# Side-chain substitutions in a minibinder against a phage tail fiber assembly protein

A lysine on a β-strand stood out in the binding site, since it offered its backbone for hydrogen bonding and its charged tip for a salt bridge. It belonged to the target, a tail fiber assembly protein from an unclassified Caudoviricetes phage, possibly represented here by a single domain.

Target sequence: MAITCTWSVSDMQHTDATGGVFLVYWSCVAASDGTPSYTATEGGKLRCEPDPSAPGYIAYADLTEADVLGWVYNSLIEGDETAAEAKARVEADRTAKVQGQIDRAATTASGVPWSTDPEIVGPVE

Starting minibinder, 68 residues: EEEVEIEEELDFEELYDLAEKILNGEIPRREYRARFRAREGEARIYEDDDEVIIVVETDNGDYILRVR

Predicted starting complex, target first:
Amino acid sequence: MAITCTWSVSDMQHTDATGGVFLVYWSCVAASDGTPSYTATEGGKLRCEPDPSAPGYIAYADLTEADVLGWVYNSLIEGDETAAEAKARVEADRTAKVQGQIDRAATTASGVPWSTDPEIVGPVE
Amino acid sequence: EEEVEIEEELDFEELYDLAEKILNGEIPRREYRARFRAREGEARIYEDDDEVIIVVETDNGDYILRVR
């Protein structure tokens, strides 16, 4: 099974007068390509302080999802990481979670030996 | 310290609202536990440094949500 990580920004809020984005909802979803598809998500709600006078400010109409995801990666930095390393760490963690789900599904079964039809589980009266 | 159990079932929006209250100091900075409304599951809410982390475990999905 292959596991793919997909990053996205599902919503943002901005101040109408300035276009400054102050809130970002984001996610990273690891998903397996089989049926069933196993998934593991890391996401969040990132509060921003937009500054139109700052170097590198991007007007609301010019923003891309990639630009906003850049802010997300920066917010995830731990210790001496770069943003790219933080991104990779989250991807690796979510991928490992999905791999664990796959492994558990491959080695685990459920049910009781005295039932021949799971839809009729329970006392028969 | 011990977790605080929230009696109500909460959805994602309500979990985010709870996290904001913890960050703002409107409720005590403790660990919380709640049932998840959207599907059978459980949420744990705790702080880590300058953020609040929501962990939701369900029967077919797992979520780590960071609020800062």
């Amino acid at each position: 099974m292959a596991i793919t990580c997909t990053w996205s920004v599902s919503d943002m809020q901005h101040t109408d007068a300035t276009g400054g984005v102050f809130l970002v909802y984001w996610s990273c979803v690891a998903a397996s390509d089989g049926t069933p598809s196993y998934t593991a998500t890391e996401g969040g709600k990132l509060r921003c302080e937009p500054d139109p006078s700052a170097p590198g400010y991007i007007a609301y109409a010019d923003l891309t999802e990639a630009d906003v995801l850049g802010w997300v990666y920066n917010s995830l930095i731990e210790g001496d990481e770069t943003a790219a390393e933080a991104k990779a760490r989250v991807e690796a963690d979510r991928t490992a979670k999905v791999q664990g789900q796959i492994d558990r599904a491959a080695t685990t079964a459920s049910g009781v030996p005295w039932s021949t039809d799971p839809e009729i589980v329970g006392p028969v009266e | 310290e011990e977790e605080v159990e929230i009696e109500e079932e909460l959805d994602f929006e309500e979990l985010y609202d709870l996290a904001e209250k913890i960050l703002n100091g409107e409720i005590p900075r403790r660990e919380y536990r709640a049932r998840f409304r959207a599907r059978e599951g459980e949420a744990r809410i705790y702080e880590d440094d300058d953020e609040v982390i929501i962990v939701v475990e369900t029967d077919n999905g797992d979520y780590i949500l960071r609020v800062r």

The structures and rankings described here were all predictions, with no measured affinity behind them.

In the starting model, the binder's fifth strand and tail, from D62 to R68, paired with the target backbone between T41 and R47. From the binder's first helix, Y16 rested against target K45, while E20 formed salt bridges with target K45 and R47. Each step modified the best design so far, called the parent, and was judged against it.

## L65I and R66W

Both substitutions fell in the binder's pairing strand. L65 lay against target G43, while R66 formed a salt bridge with target E42 and backbone hydrogen bonds with G43 and K45. The variant ranked worse and was set aside. It had no reliable pose. Loss of the charge pair was a plausible cause, although the effect of the isoleucine could not be separated from it.

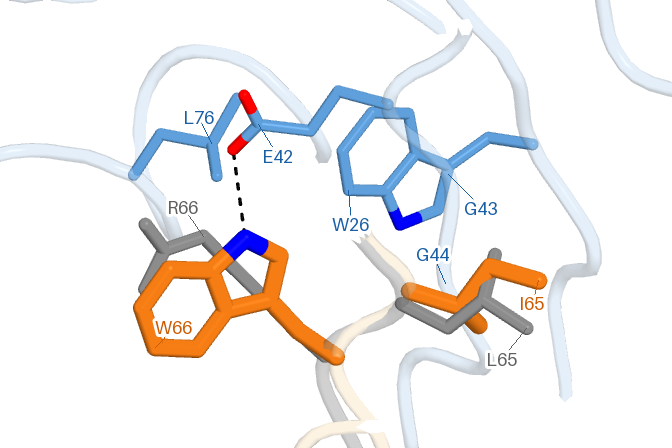
L65I and R66W near target W26, E42, G43, G44 and L76, with old side chains in gray, new ones in orange and target residues in blue. Here and below, any dashes link polar atoms that lie close in one sampled model; the discussion ignores those that don't recur across predictions.

## Y63L and I64M

Earlier in the same strand, Y63 touched target T41. I64 hydrogen-bonded to the backbone of target T41 and G43 and leaned on E42 and R94. Replacing them gave a design that ranked far worse and could not be placed with confidence. Tyrosine and isoleucine both favor β-structure, so either replacement may have loosened the strand or its packing.

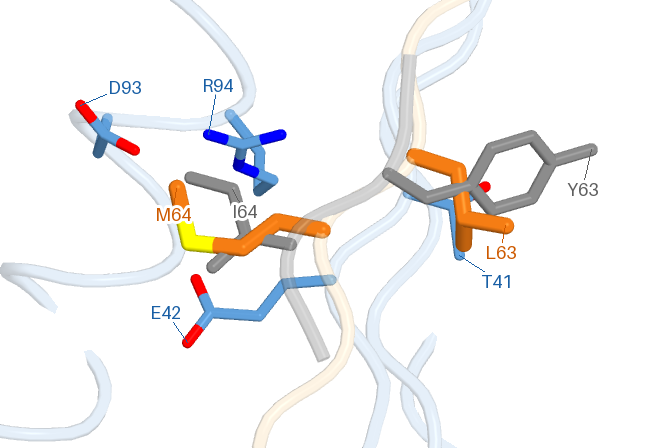
Y63L and I64M beside target T41, E42, D93 and R94.

## R68H

The binder's terminal R68 paired with the backbone of target K45 and R47, contacted L46 and hydrogen-bonded to the backbone of S75. Histidine ranked worse, and the starting design remained the parent. The binding geometry became uncertain, perhaps because a short, rigid ring fitted poorly where a flexible side chain had been.

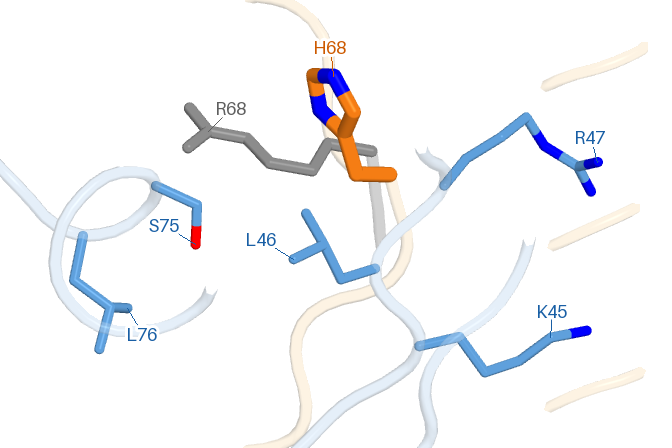
R68H with target K45, L46, R47, S75 and L76.

## N60S

N60, in the loop leading into the pairing strand, only grazed target T39. With serine the ranking was essentially unchanged, and the substitution was not kept. Serine was equally peripheral. The salt bridge from binder D62 to target R94 disappeared, suggesting that this bridge was dispensable here.

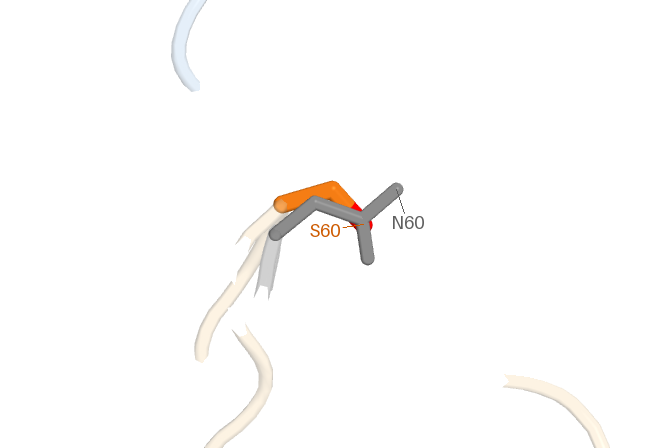
N60S, with no target residue near enough to be drawn.

## R68Q

This step replaced the terminal arginine, which touched target K45, L46, R47 and S75, with glutamine. The design ranked better and became the parent. Q68 retained only the backbone pairing with K45, so the contacts did not explain the gain. One possibility was that a neutral, flexible, polar side chain avoided repulsion from target K45 and R47 without the shape constraints of histidine.

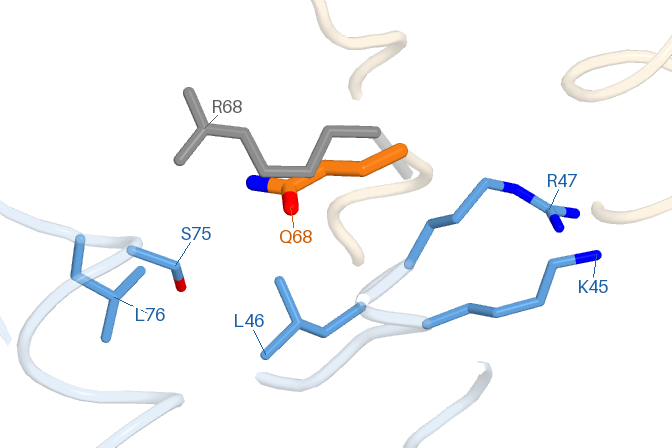
R68Q alongside target K45, L46, R47, S75 and L76.

## D62T

Near the start of the pairing strand, the parent's D62 bonded to the backbone of target T41 and formed salt bridges with R94 and K97 on a target helix. Threonine ranked worse and was dropped. No dependable pose emerged. Although threonine generally suits strands, its short, branched, neutral side chain may have been a poor partner for these basic residues.

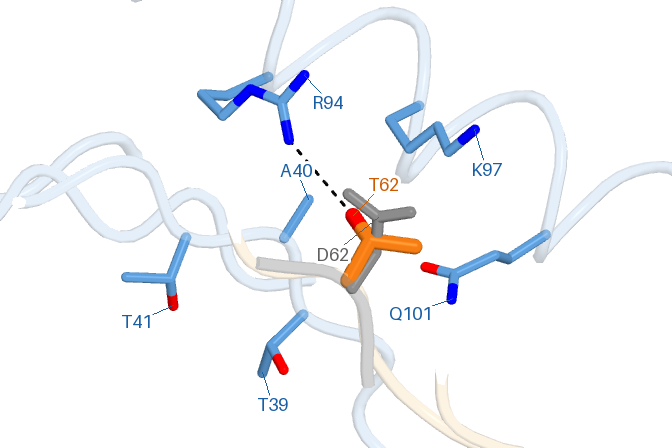
D62T among target T39, A40, T41, R94, K97 and Q101.

## E20H and R66L

Binder E20 formed a salt bridge with target K45, and binder R66 did so with target E42 while also pairing along the backbone. The double substitution ranked far worse than the parent. Its position on the target was unresolved. Removing complementary charges from both helix and strand probably contributed, but neither change could be blamed individually.

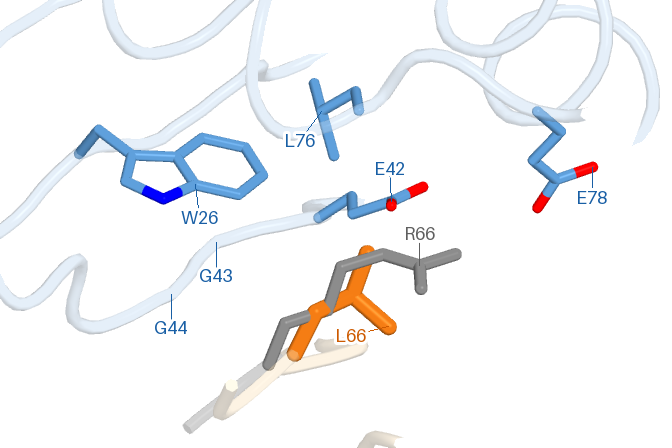
R66L near target W26, E42, G43, G44, L76 and E78.

## V67W

V67, at the end of the pairing strand, made only glancing contact with target K45. Tryptophan ranked better and was carried forward. It packed against target Y25, G44 and K45, and neighboring binder Q68 gained further hydrogen bonding from its backbone to K45. Because glycine has no side chain, G44 probably left an open patch that the broad indole could cover and valine could not.

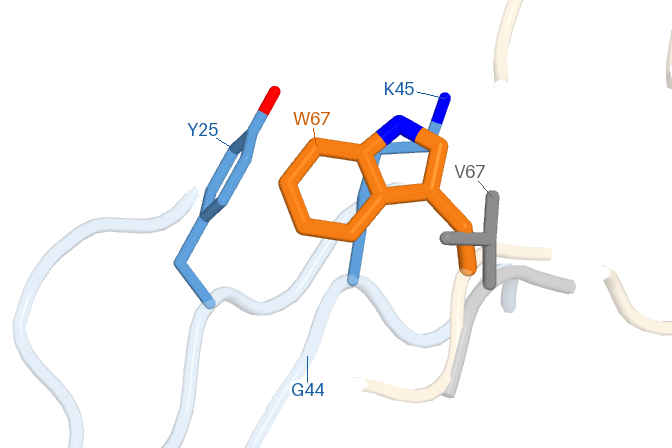
V67W against target Y25, G44 and K45.

## E57H

In the binder's fourth strand, E57 just reached target K97. The histidine variant ranked about level with the parent, which was retained. H57 made no consistent contact with the target, implying that the glutamate's marginal contact had contributed little.

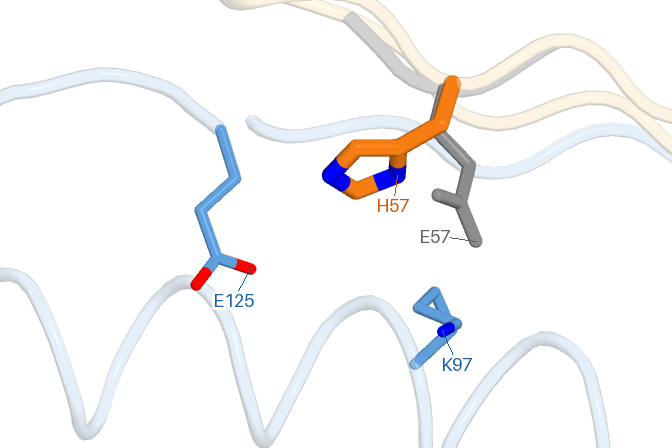
E57H with target K97 and E125.

## E20K

This substitution reversed the charge of the helical residue that formed a salt bridge with target K45. The result ranked worse. Binder K20 had no stable target contact, and it may have been repelled by K45. Made alone, the change supported a preference for an acid at position 20.

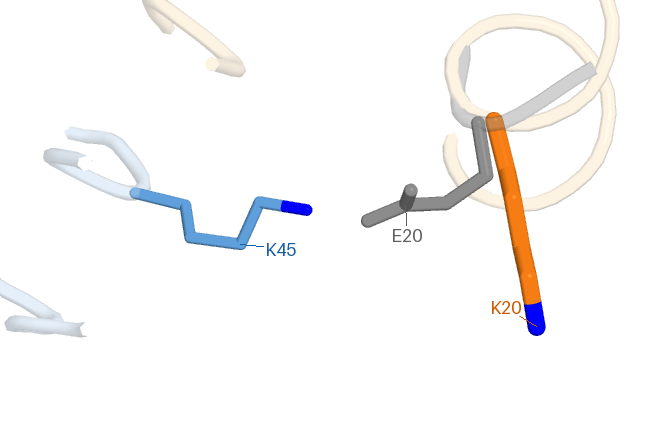
E20K opposite target K45.

## W67Y

Tyrosine replaced the binder tryptophan that lay over target Y25, G44 and K45. The variant ranked far worse, so tryptophan stayed. No trustworthy pose was obtained. Aromatic character alone was evidently insufficient: the smaller ring may have covered the patch less well, or placed its hydroxyl unfavorably.

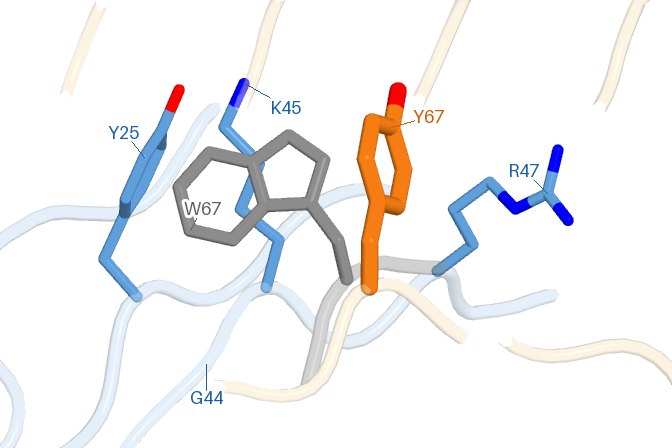
W67Y beside target Y25, G44, K45 and R47.

## G61A

G61 began the pairing strand and lightly brushed target T39 and Q101. Alanine ranked better, giving a new parent. Its own contacts remained marginal, but adjacent binder N60 now rested on target Y38. Alanine restricts the backbone more than glycine does, so the benefit may have come from ordering the entrance to the strand.

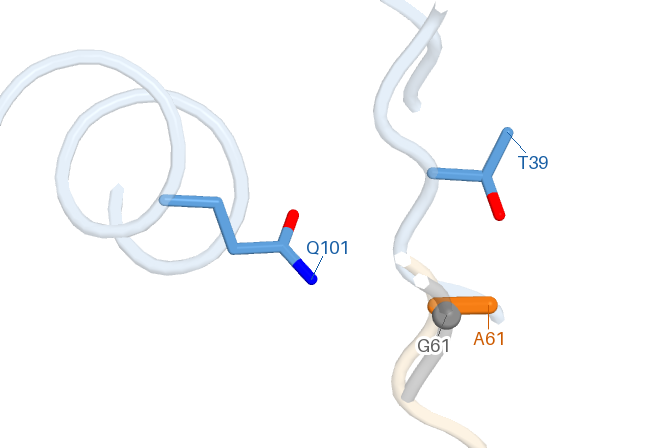
G61A near target T39 and Q101.

## E20D and R39P

One substitution shortened the binder acid paired with target K45. The other put proline in a binder loop where R39 had no persistent target contact. Together they ranked better, and both were kept. D20 preserved the salt bridge, P39 stayed out of the interface, and binder I64 lost its packing against target E42. These contacts did not account for the improvement. A less mobile acid or a stiffer loop could have helped, but neither was tested alone.

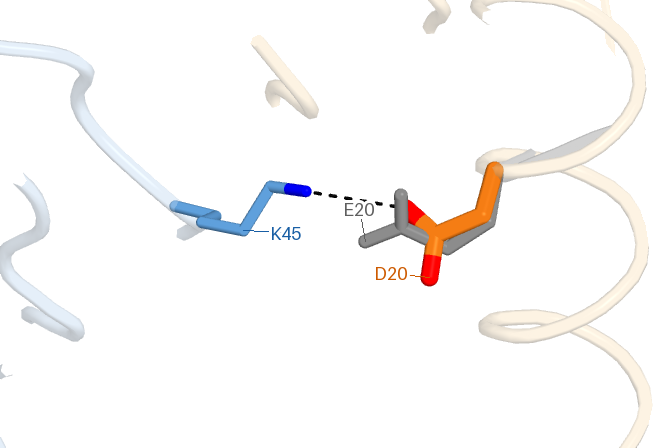
E20D facing target K45.

## D62Q

In this parent, D62 paired with the backbone of target T39 and T41, touched A40 and K97, and formed salt bridges with R94 and K97. Glutamine ranked much the same and was not adopted. It kept the backbone pairing and the packing against K97, and it hydrogen-bonded to R94. Set beside the earlier threonine result, this suggested that a polar group able to reach the target helix mattered more than a formal charge.

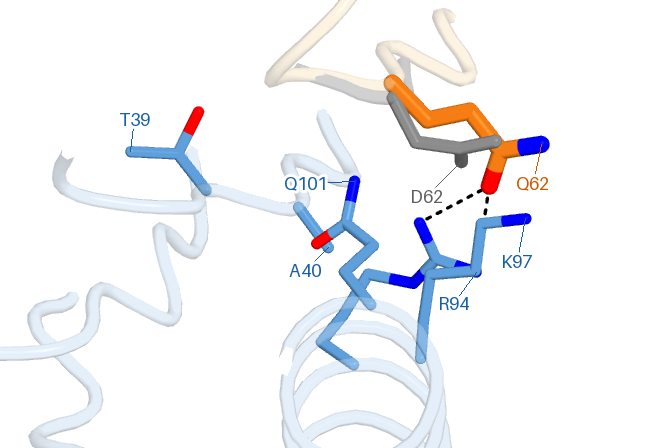
D62Q among target T39, A40, R94, K97 and Q101.

## Q68L

Binder Q68 by now hydrogen-bonded through its backbone to target K45, lay against L46 and bonded to the backbone of R47. With leucine, the design ranked far worse and was discarded. L68 kept the backbone pairing with K45 and the contact with L46, but lost the additional bonding to K45 and the link to R47. The position therefore seemed to favor a flexible side chain capable of hydrogen bonding.

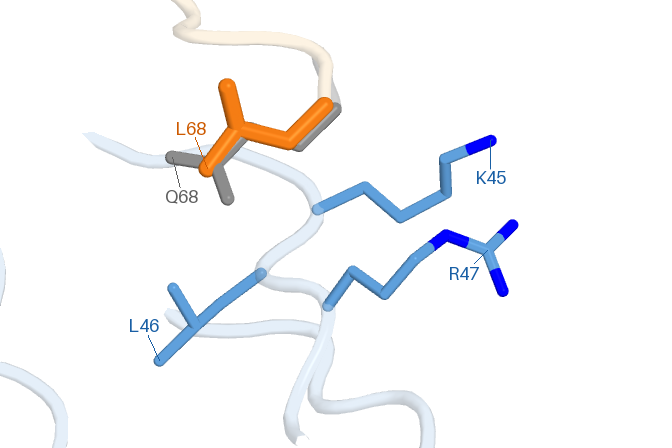
Q68L with target K45, L46 and R47.

## N60L

The parent's loop residue N60 contacted target Y38 and paired with the backbone of T39. Leucine made no appreciable difference to the ranking, and asparagine was retained. L60 preserved those interactions and also reached target P36. As with serine, side-chain identity appeared to matter little at this edge of the site.

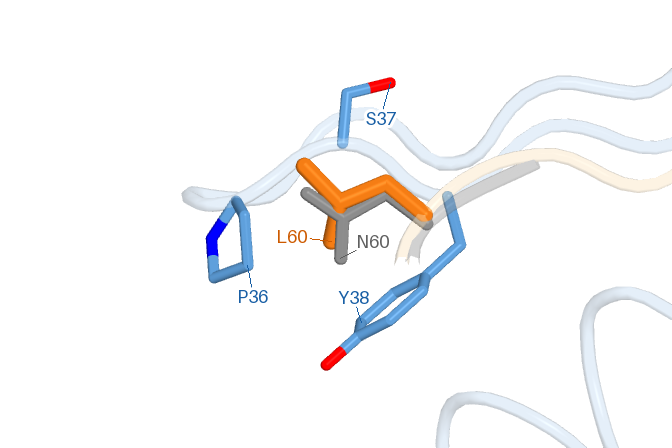
N60L next to target P36, S37 and Y38.

## E20D, R39P, G61A, V67W and R68Q combined

The best design overall carried these five substitutions. It ranked far better than the starting minibinder, and its interface was predicted with confidence.

Final sequence: EEEVEIEEELDFEELYDLADKILNGEIPRREYRARFRAPEGEARIYEDDDEVIIVVETDNADYILRWQ

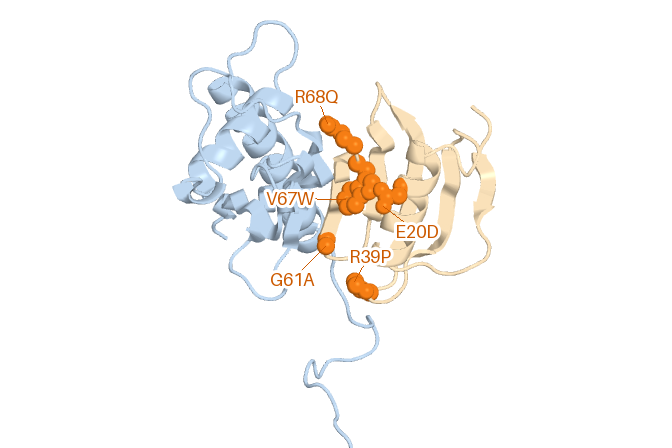
The whole final complex, with the target in pale blue, the binder in pale orange and side chains that differ from the start as orange spheres.

## What the predictions favored

The modelled interface rested on backbone pairing between binder residues 60 to 68 and the target strand from T39 to K45. Along it, the predictions favored tryptophan at binder position 67, over target Y25 and G44, and glutamine at 68, beside target L46 and R47. Position 62 accepted aspartate or glutamine toward target R94 and K97, alanine was preferred to glycine at 61, and position 20 called for an acid facing target K45. Binder Y63, I64, L65 and R66, the last paired with target E42, were best left in place, although they were changed only in pairs. Positions 57 and 60 tolerated the replacements tried.

The choices to avoid, on these predictions, were a positive charge at binder position 20, threonine at 62, a smaller side chain than tryptophan at 67, whether valine or tyrosine, and histidine or leucine at 68.